The target is a DUF2203 family protein from Chloroflexota.

Target sequence: MASEAKTMAVPRADVLRRLDRLIAEMSAVREELSRLEVARPPSAQVVEWAQKVNAAINDQTLSPEERMEVINSVPAPLRHAVAAECYRTNENVTFGWAATIAGVLSFEVPDLLRAHGVEPEFA

Starting minibinder sequence: MSSKREAKLLDEFYLLFMSEMSERREELRQLSEEERRELLRRVAEEVKEKLAGEYVAEASSGDSSAAREFRSVYRRFYSQIDKHPDKIIAYVLR

Predicted complex (target, then binder):
């Protein structure tokens, strides 16, 4: 091991350059994965939860407590994606409803929607 | 018609307001906390003025209820941003 230092001096510099390139490639892949997350369509699970939540929001016979029970049953990791899908597919879901579904404040909704490929709409 | 229009107007308030606040990010960094809250209130009023004519005009089949709807929505919007102004400012500056 120690006797290799002489033979490794030139290959050591090459190995370090290769390591730097790998780190850069890994960083680029990580960044690309982040962009893919923004661009990809919702999963079937997200779509199914969005349908349940939309049905609860649209059902005028439900109490506020009954609607919140459905919303709070959405698995926590899915709440942002479900909120964006509800906004996209249900004209009754406004920023207020999207914020409630996602567990965020209403002023955070535009960025949340954009993160899921959904553009905020105007009247 | 009224509840759907009002909800879309409220969304428009949030959207435009956050856009205007984001444009002032660098100015906000240089201000004291009290000055930041004052700027936030000023931006809210500017957004109100920009939207007032357009909303009334869109609803303008001579309908005075459009003006009442607009004022009601602005009060809702303002009460929400005024409840936690520091959270909004921190969000813009993040």

Every structure and every change in binding described here is a computed prediction, not a measurement.

## Trial 1: K4V and E12D

Consider K4V with E12D. Relative to the starting design, predicted affinity is raised. Both mutations lie in the binder's first helix. V4 gives up the salt bridge and packing that K4 had with target E91. The shorter D12 still rests against target F122 and adds a hydrogen bond to the backbone of target A123, while binder L16 now also meets F122. The new bond may explain the gain, but neither mutation is tested alone. Both are carried forward in the reference, the best design so far.

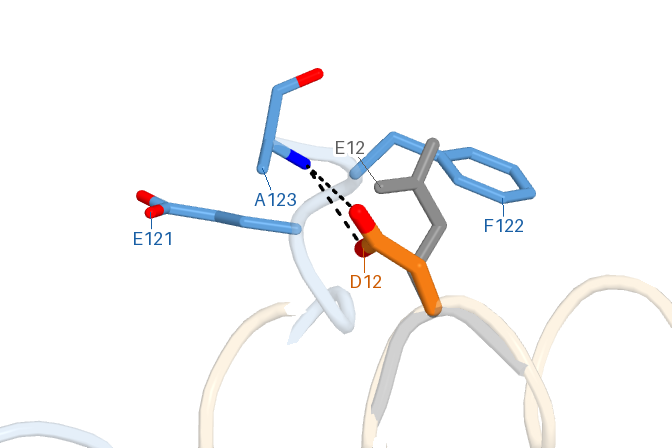
E12D near target E121, F122 and A123, with the old side chain gray, the new one orange and target residues blue. Throughout, dashed lines are the polar contacts of just the one model drawn; the text goes by what most predictions agree on, which may be fewer bonds.

## Trial 2: A7Q and D12F

The A7Q, D12F variant is predicted to bind less strongly than the reference. In helix 1, Q7 keeps alanine's contact with target T94 and adds a hydrogen bond to it. F12 lies against target F122 and A123, but its ring cannot hydrogen-bond to the A123 backbone, and binder L16 loses F122. These losses may outweigh the new bond, though the mutations cannot be judged separately. Neither is kept.

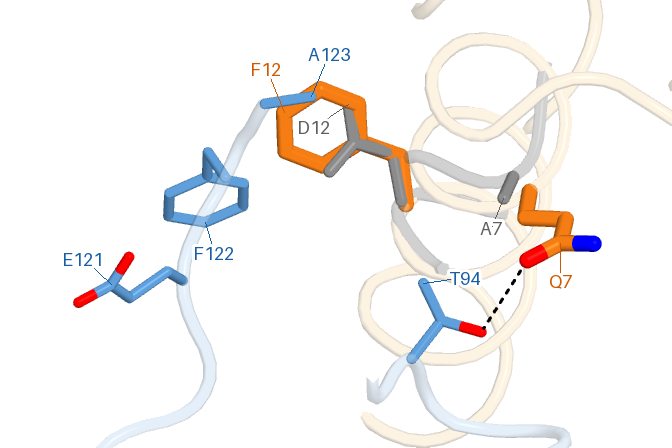
D12F and A7Q with target T94, E121, F122 and A123.

## Trial 3: L16E

I read L16E as a predicted loss for binding. Leucine on helix 1 packs against target F122, whereas glutamate only grazes it, plausibly because a carboxylate is a poor partner for an aromatic face. Farther off, binder Y91 loses target F107 and binder K87 gains target L105, so the effect may not be purely local. L16 stays.

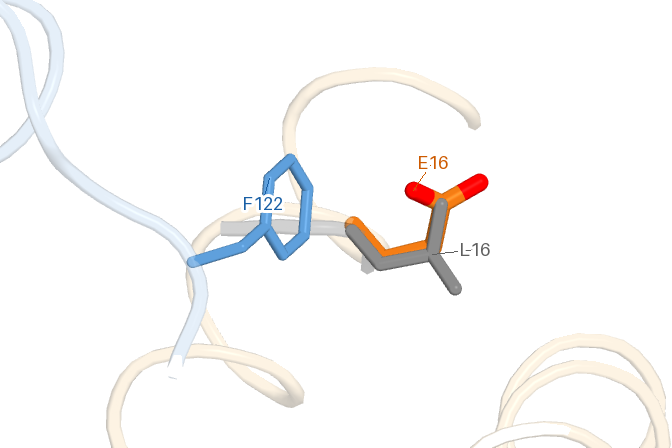
L16E beside target F122.

## Trial 4: S22K

S22K leaves the modelled complex about as stable as the reference. S22, on helix 1, has no lasting contact with the target. Lysine reaches target D111 to form a salt bridge, but it also approaches the positive target R114, and binder R94 loses its own bridge to D111. This looks like an even trade, and the mutation is not kept.

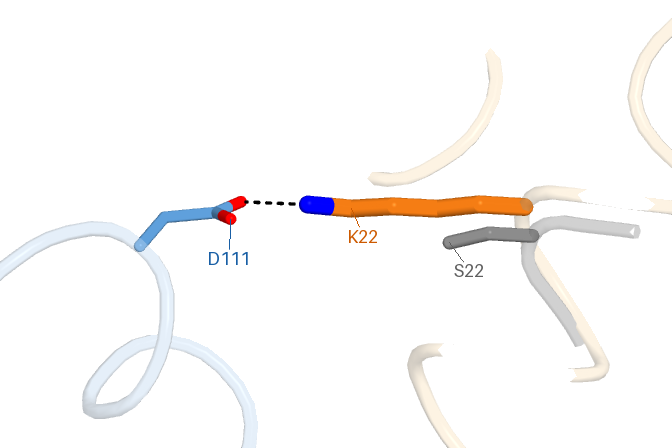
S22K with target D111.

## Trial 5: D11N and Y91L

D11N with Y91L is expected to impair binding severely. In helix 1, N11 retains the packing and backbone hydrogen bond with target F95 but loses target T94. In helix 4, L91 still meets target F107 and E108, yet lacks tyrosine's hydroxyl for the hydrogen bond to target D111. Binder F17, F77 and Q80 gain contact with F107, while binder L16 leaves target F122, suggesting some rearrangement. Either mutation could be responsible, and both are dropped.

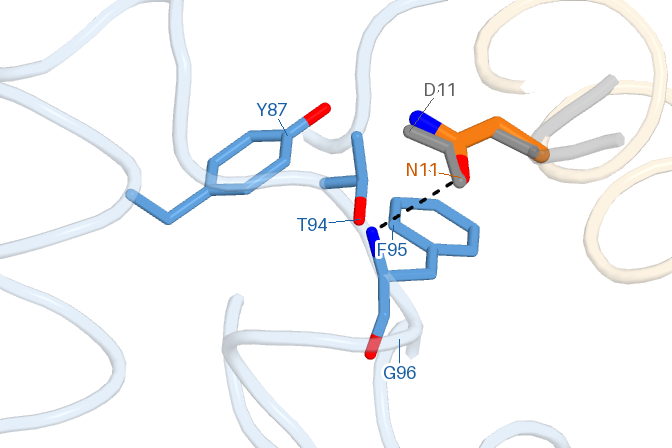
D11N among target Y87, T94, F95 and G96.

## Trial 6: A7V and Y91F

Under A7V and Y91F, predicted affinity falls sharply. The variant cannot be placed reliably on the target, so its contacts are unknown. In the reference, binder A7 sits against target T94, where a branched valine might be crowded. Phenylalanine at binder position 91 keeps the ring but removes the hydroxyl that bonds to target D111. Both explanations are tentative, and the reference stands.

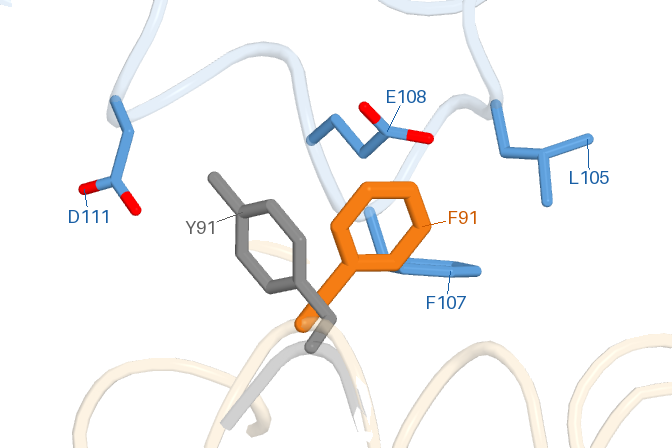
Y91F, laid onto the reference pose, with target L105, F107, E108 and D111.

## Trial 7: Y14Q and L16V

Take Y14Q together with L16V: expected affinity is lowered. On helix 1, Y14 spans target F95, S106 and F107, while Q14 touches only S106. V16 has no steady hold on target F122, which leucine reached. Losing nonpolar contact with these aromatic rings is a plausible cause, but the binder also adopts a different pose, which further blurs each mutation's share. Neither is retained.

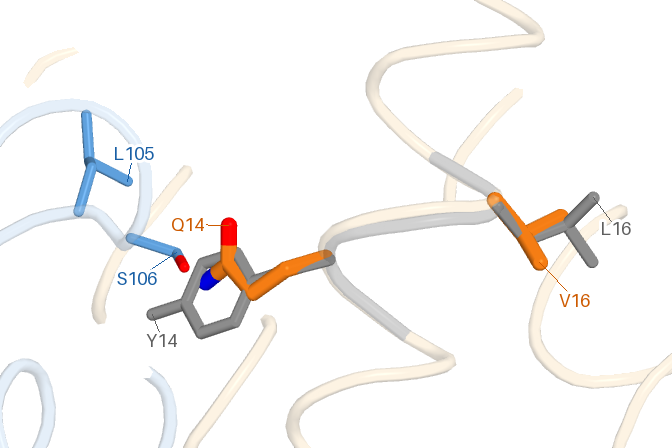
Y14Q and L16V near target L105 and S106, with the old binder laid onto the new pose.

## Trial 8: L15K and L16F

The L15K, L16F variant is predicted to bind much less strongly. Binder L15 nestles among target F95, P110, P120 and F122. K15 keeps only P120 and F122, while F16 preserves leucine's contact with F122. Binder A7 loses target T94 and binder Y91 loses target F107, although binder F77 and Q80 gain F107 and binder K87 gains target L105. A charge in this nonpolar pocket is the likelier problem, but it is not isolated. Both mutations are discarded.

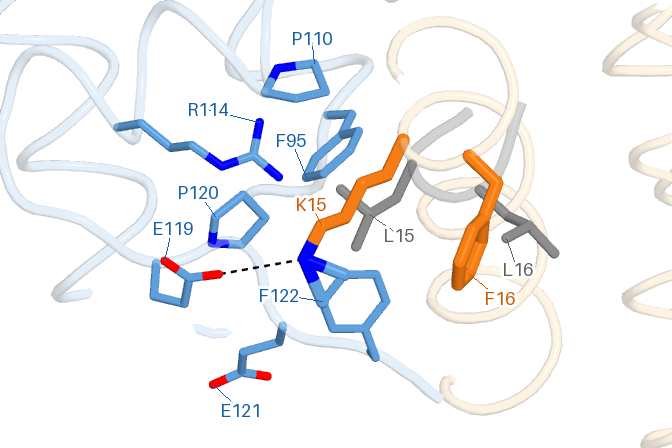
L15K and L16F with target residues including F95, P110, P120 and F122.

## Trial 9: D11K and Y55F

As I see it, D11K with Y55F is a large loss for predicted binding. K11 still leans on target F95 but loses both the hydrogen bond to its backbone and the contact with target T94. Aspartate can accept a bond from a backbone NH, which lysine's side chain cannot. Binder K87 picks up target L105. Position 55, in helix 2, makes no steady target contact as either residue, so suspicion falls on D11K, though an effect of Y55F on the fold is not excluded. The reference is unchanged.

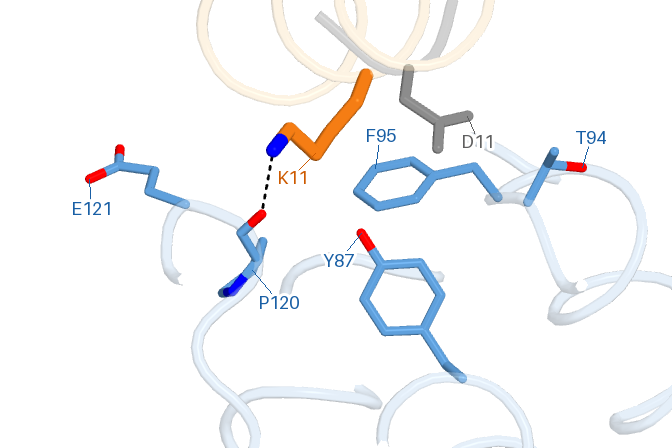
D11K with target Y87, T94, F95, P120 and E121.

## Trial 10: I88Y

I88Y greatly destabilizes the predicted complex. In the reference, this helix 4 isoleucine presses against target F107. The variant yields no trustworthy pose, so I can only infer that tyrosine is too bulky or too differently shaped for the space. I88 remains.

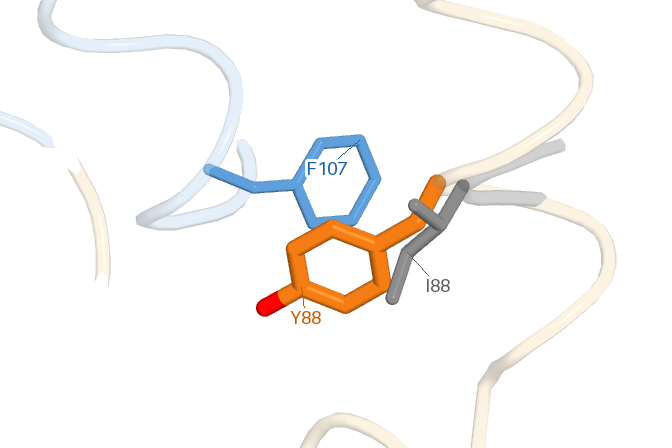
I88Y, laid onto the reference pose, beside target F107.

## Trial 11: D11S and D12T

D11S with D12T is predicted to weaken binding a great deal. S11 keeps its packing and backbone hydrogen bond with target F95, and T12 keeps target F122 and the bond to the target A123 backbone. Only the contact from binder position 11 to target T94 disappears, as it did with asparagine and lysine. That pattern is suggestive, but the contacts do not readily explain so large a drop. Neither mutation is adopted.

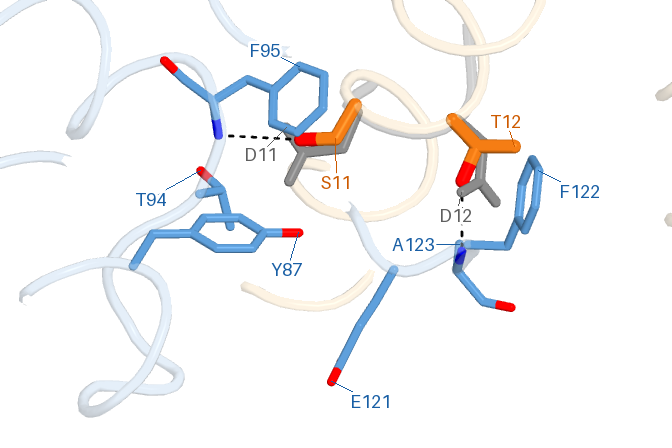
D11S and D12T with target residues including T94, F95, F122 and A123.

## Trial 12: E33P

Under E33P, computed affinity hardly moves. This helix 2 position has no steady contact with the target before or after. Proline often disrupts helices, but any disturbance here does not appear to reach the interface. The reference keeps E33.

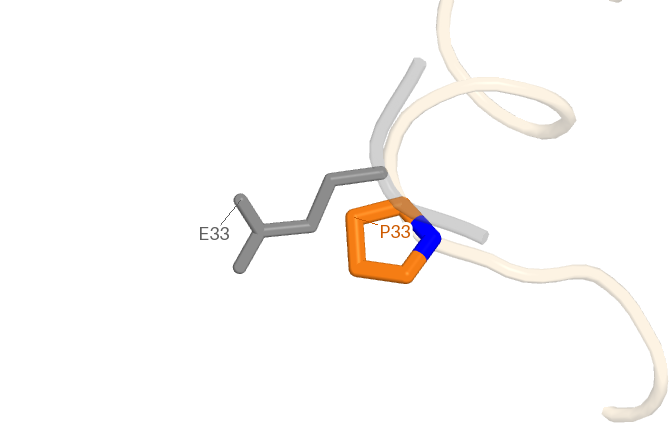
E33P, with no target residue close enough to be drawn.

## Trial 13: A7P and L15F

Consider A7P with L15F. Predicted affinity is greatly lowered, and no dependable pose emerges. Proline could distort helix 1 where alanine meets target T94, and phenylalanine could fit poorly in leucine's pocket among target F95, P110, P120 and F122. Either or both may matter, and neither is kept.

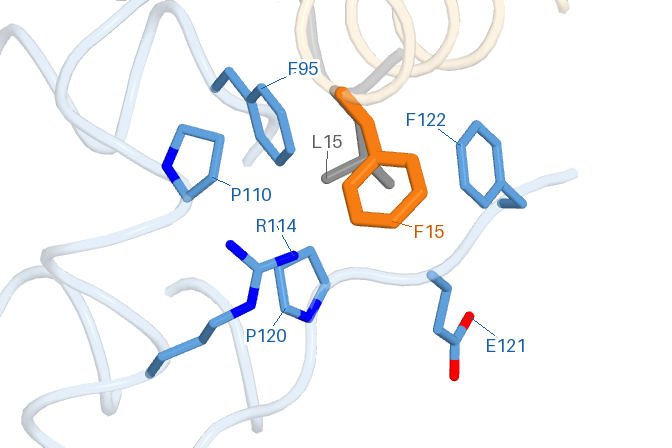
L15F, laid onto the reference pose, with target residues including F95, P110, P120 and F122.

## Trial 14: L15W

The L15W variant is expected to bind less strongly. Tryptophan keeps all of leucine's target partners and extends to target L113, R114 and E119. More contact is therefore no guarantee of a better design: the broad ring may fit the pocket less well, or press on charged residues at its edge. L15 stays.

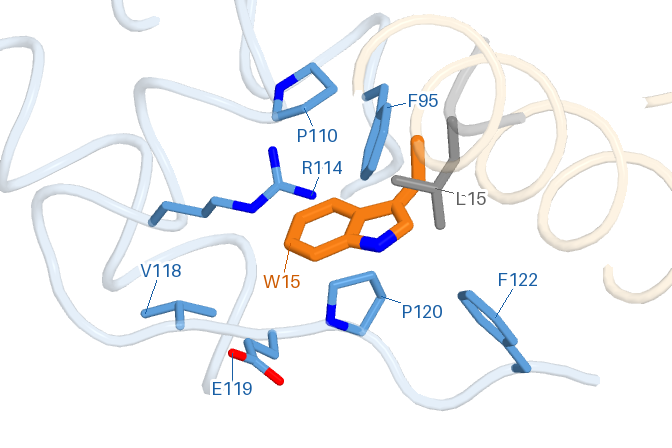
L15W with target residues including F95, P110, R114, E119, P120 and F122.

## Trial 15: D12S

To my eye, D12S is a gain for predicted binding. Like aspartate, serine rests on target F122 and hydrogen-bonds to the target A123 backbone, so the contacts do not explain the difference. Perhaps a small neutral side chain is more comfortable near acidic target E121 and the end of the target chain. D12S joins the reference.

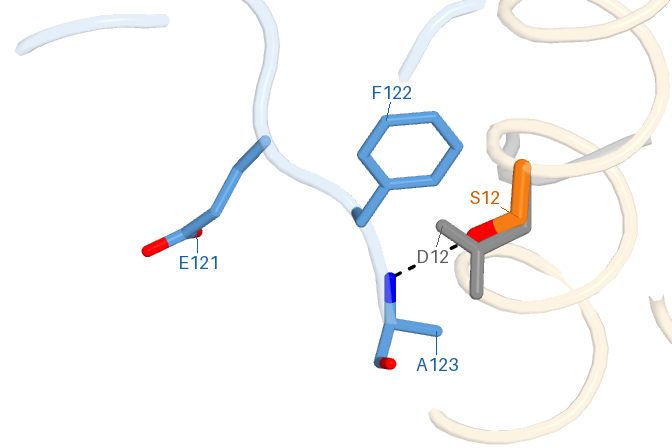
D12S with target E121, F122 and A123.

## Trial 16: R94K

R94K leaves the computed stability of the complex essentially unchanged. Arginine, the binder's last residue, forms a salt bridge with target D111, whereas lysine holds no steady contact. The bridge seems to contribute little, perhaps because it comes from a mobile chain end. R94 is retained.

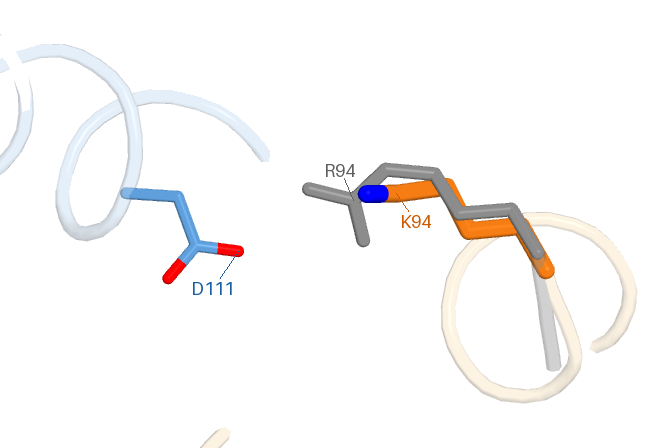
R94K with target D111.

## Trial 17: S22K and K87R

S22K with K87R makes little difference to predicted binding. K22 again bridges to target D111. In helix 4, K87 only brushes target L105 and F107, while R87 packs against L105, as does binder H84. These additions bring no clear predicted benefit, and neither mutation is carried forward.

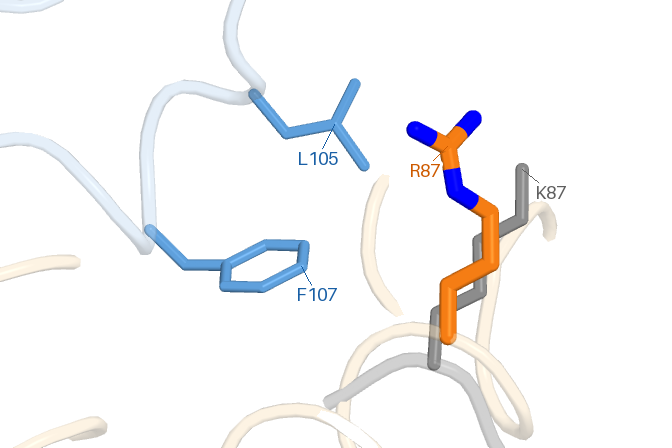
K87R with target L105 and F107.

## What the target wants

The best design comes from trial 15 and carries K4V and E12S relative to the start. It is predicted to bind far better than the starting design, with a confidently modelled interface.

Final sequence: MSSVREAKLLDSFYLLFMSEMSERREELRQLSEEERRELLRRVAEEVKEKLAGEYVAEASSGDSSAAREFRSVYRRFYSQIDKHPDKIIAYVLR

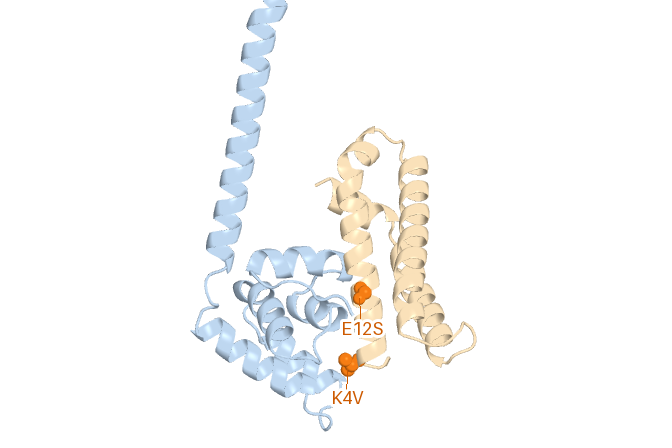
The whole final complex, with the target pale blue, the binder pale orange and the side chains that differ from the start as orange spheres.

The predictions favor a well-fitted nonpolar core built from binder helices 1 and 4. On the binder, they favor leucine at 15 for the pocket of target P110, P120 and F122, tyrosine at 14 across target F95, S106 and F107, and isoleucine at 88 against F107. Binder M18 also meets F107 but is never varied. Leucine is preferred to glutamate at binder position 16, although its contact with target F122 is not a steady feature of the final model.

Around this core, the predictions favor a small polar serine at binder position 12, bonding to the target A123 backbone. They also support keeping binder D11 at target T94 and F95, binder Y91 with its hydroxyl on target D111, and a small binder A7 against T94. The evidence for these three, and for Y14, comes only from paired mutations.

The changes to avoid are large aromatics at binder positions 15 and 88, a charge in the position 15 pocket, and probably proline at 7. Salt bridges from binder positions 22 and 94 to target D111 offer little predicted benefit, and the design can do without the one from position 4 to target E91.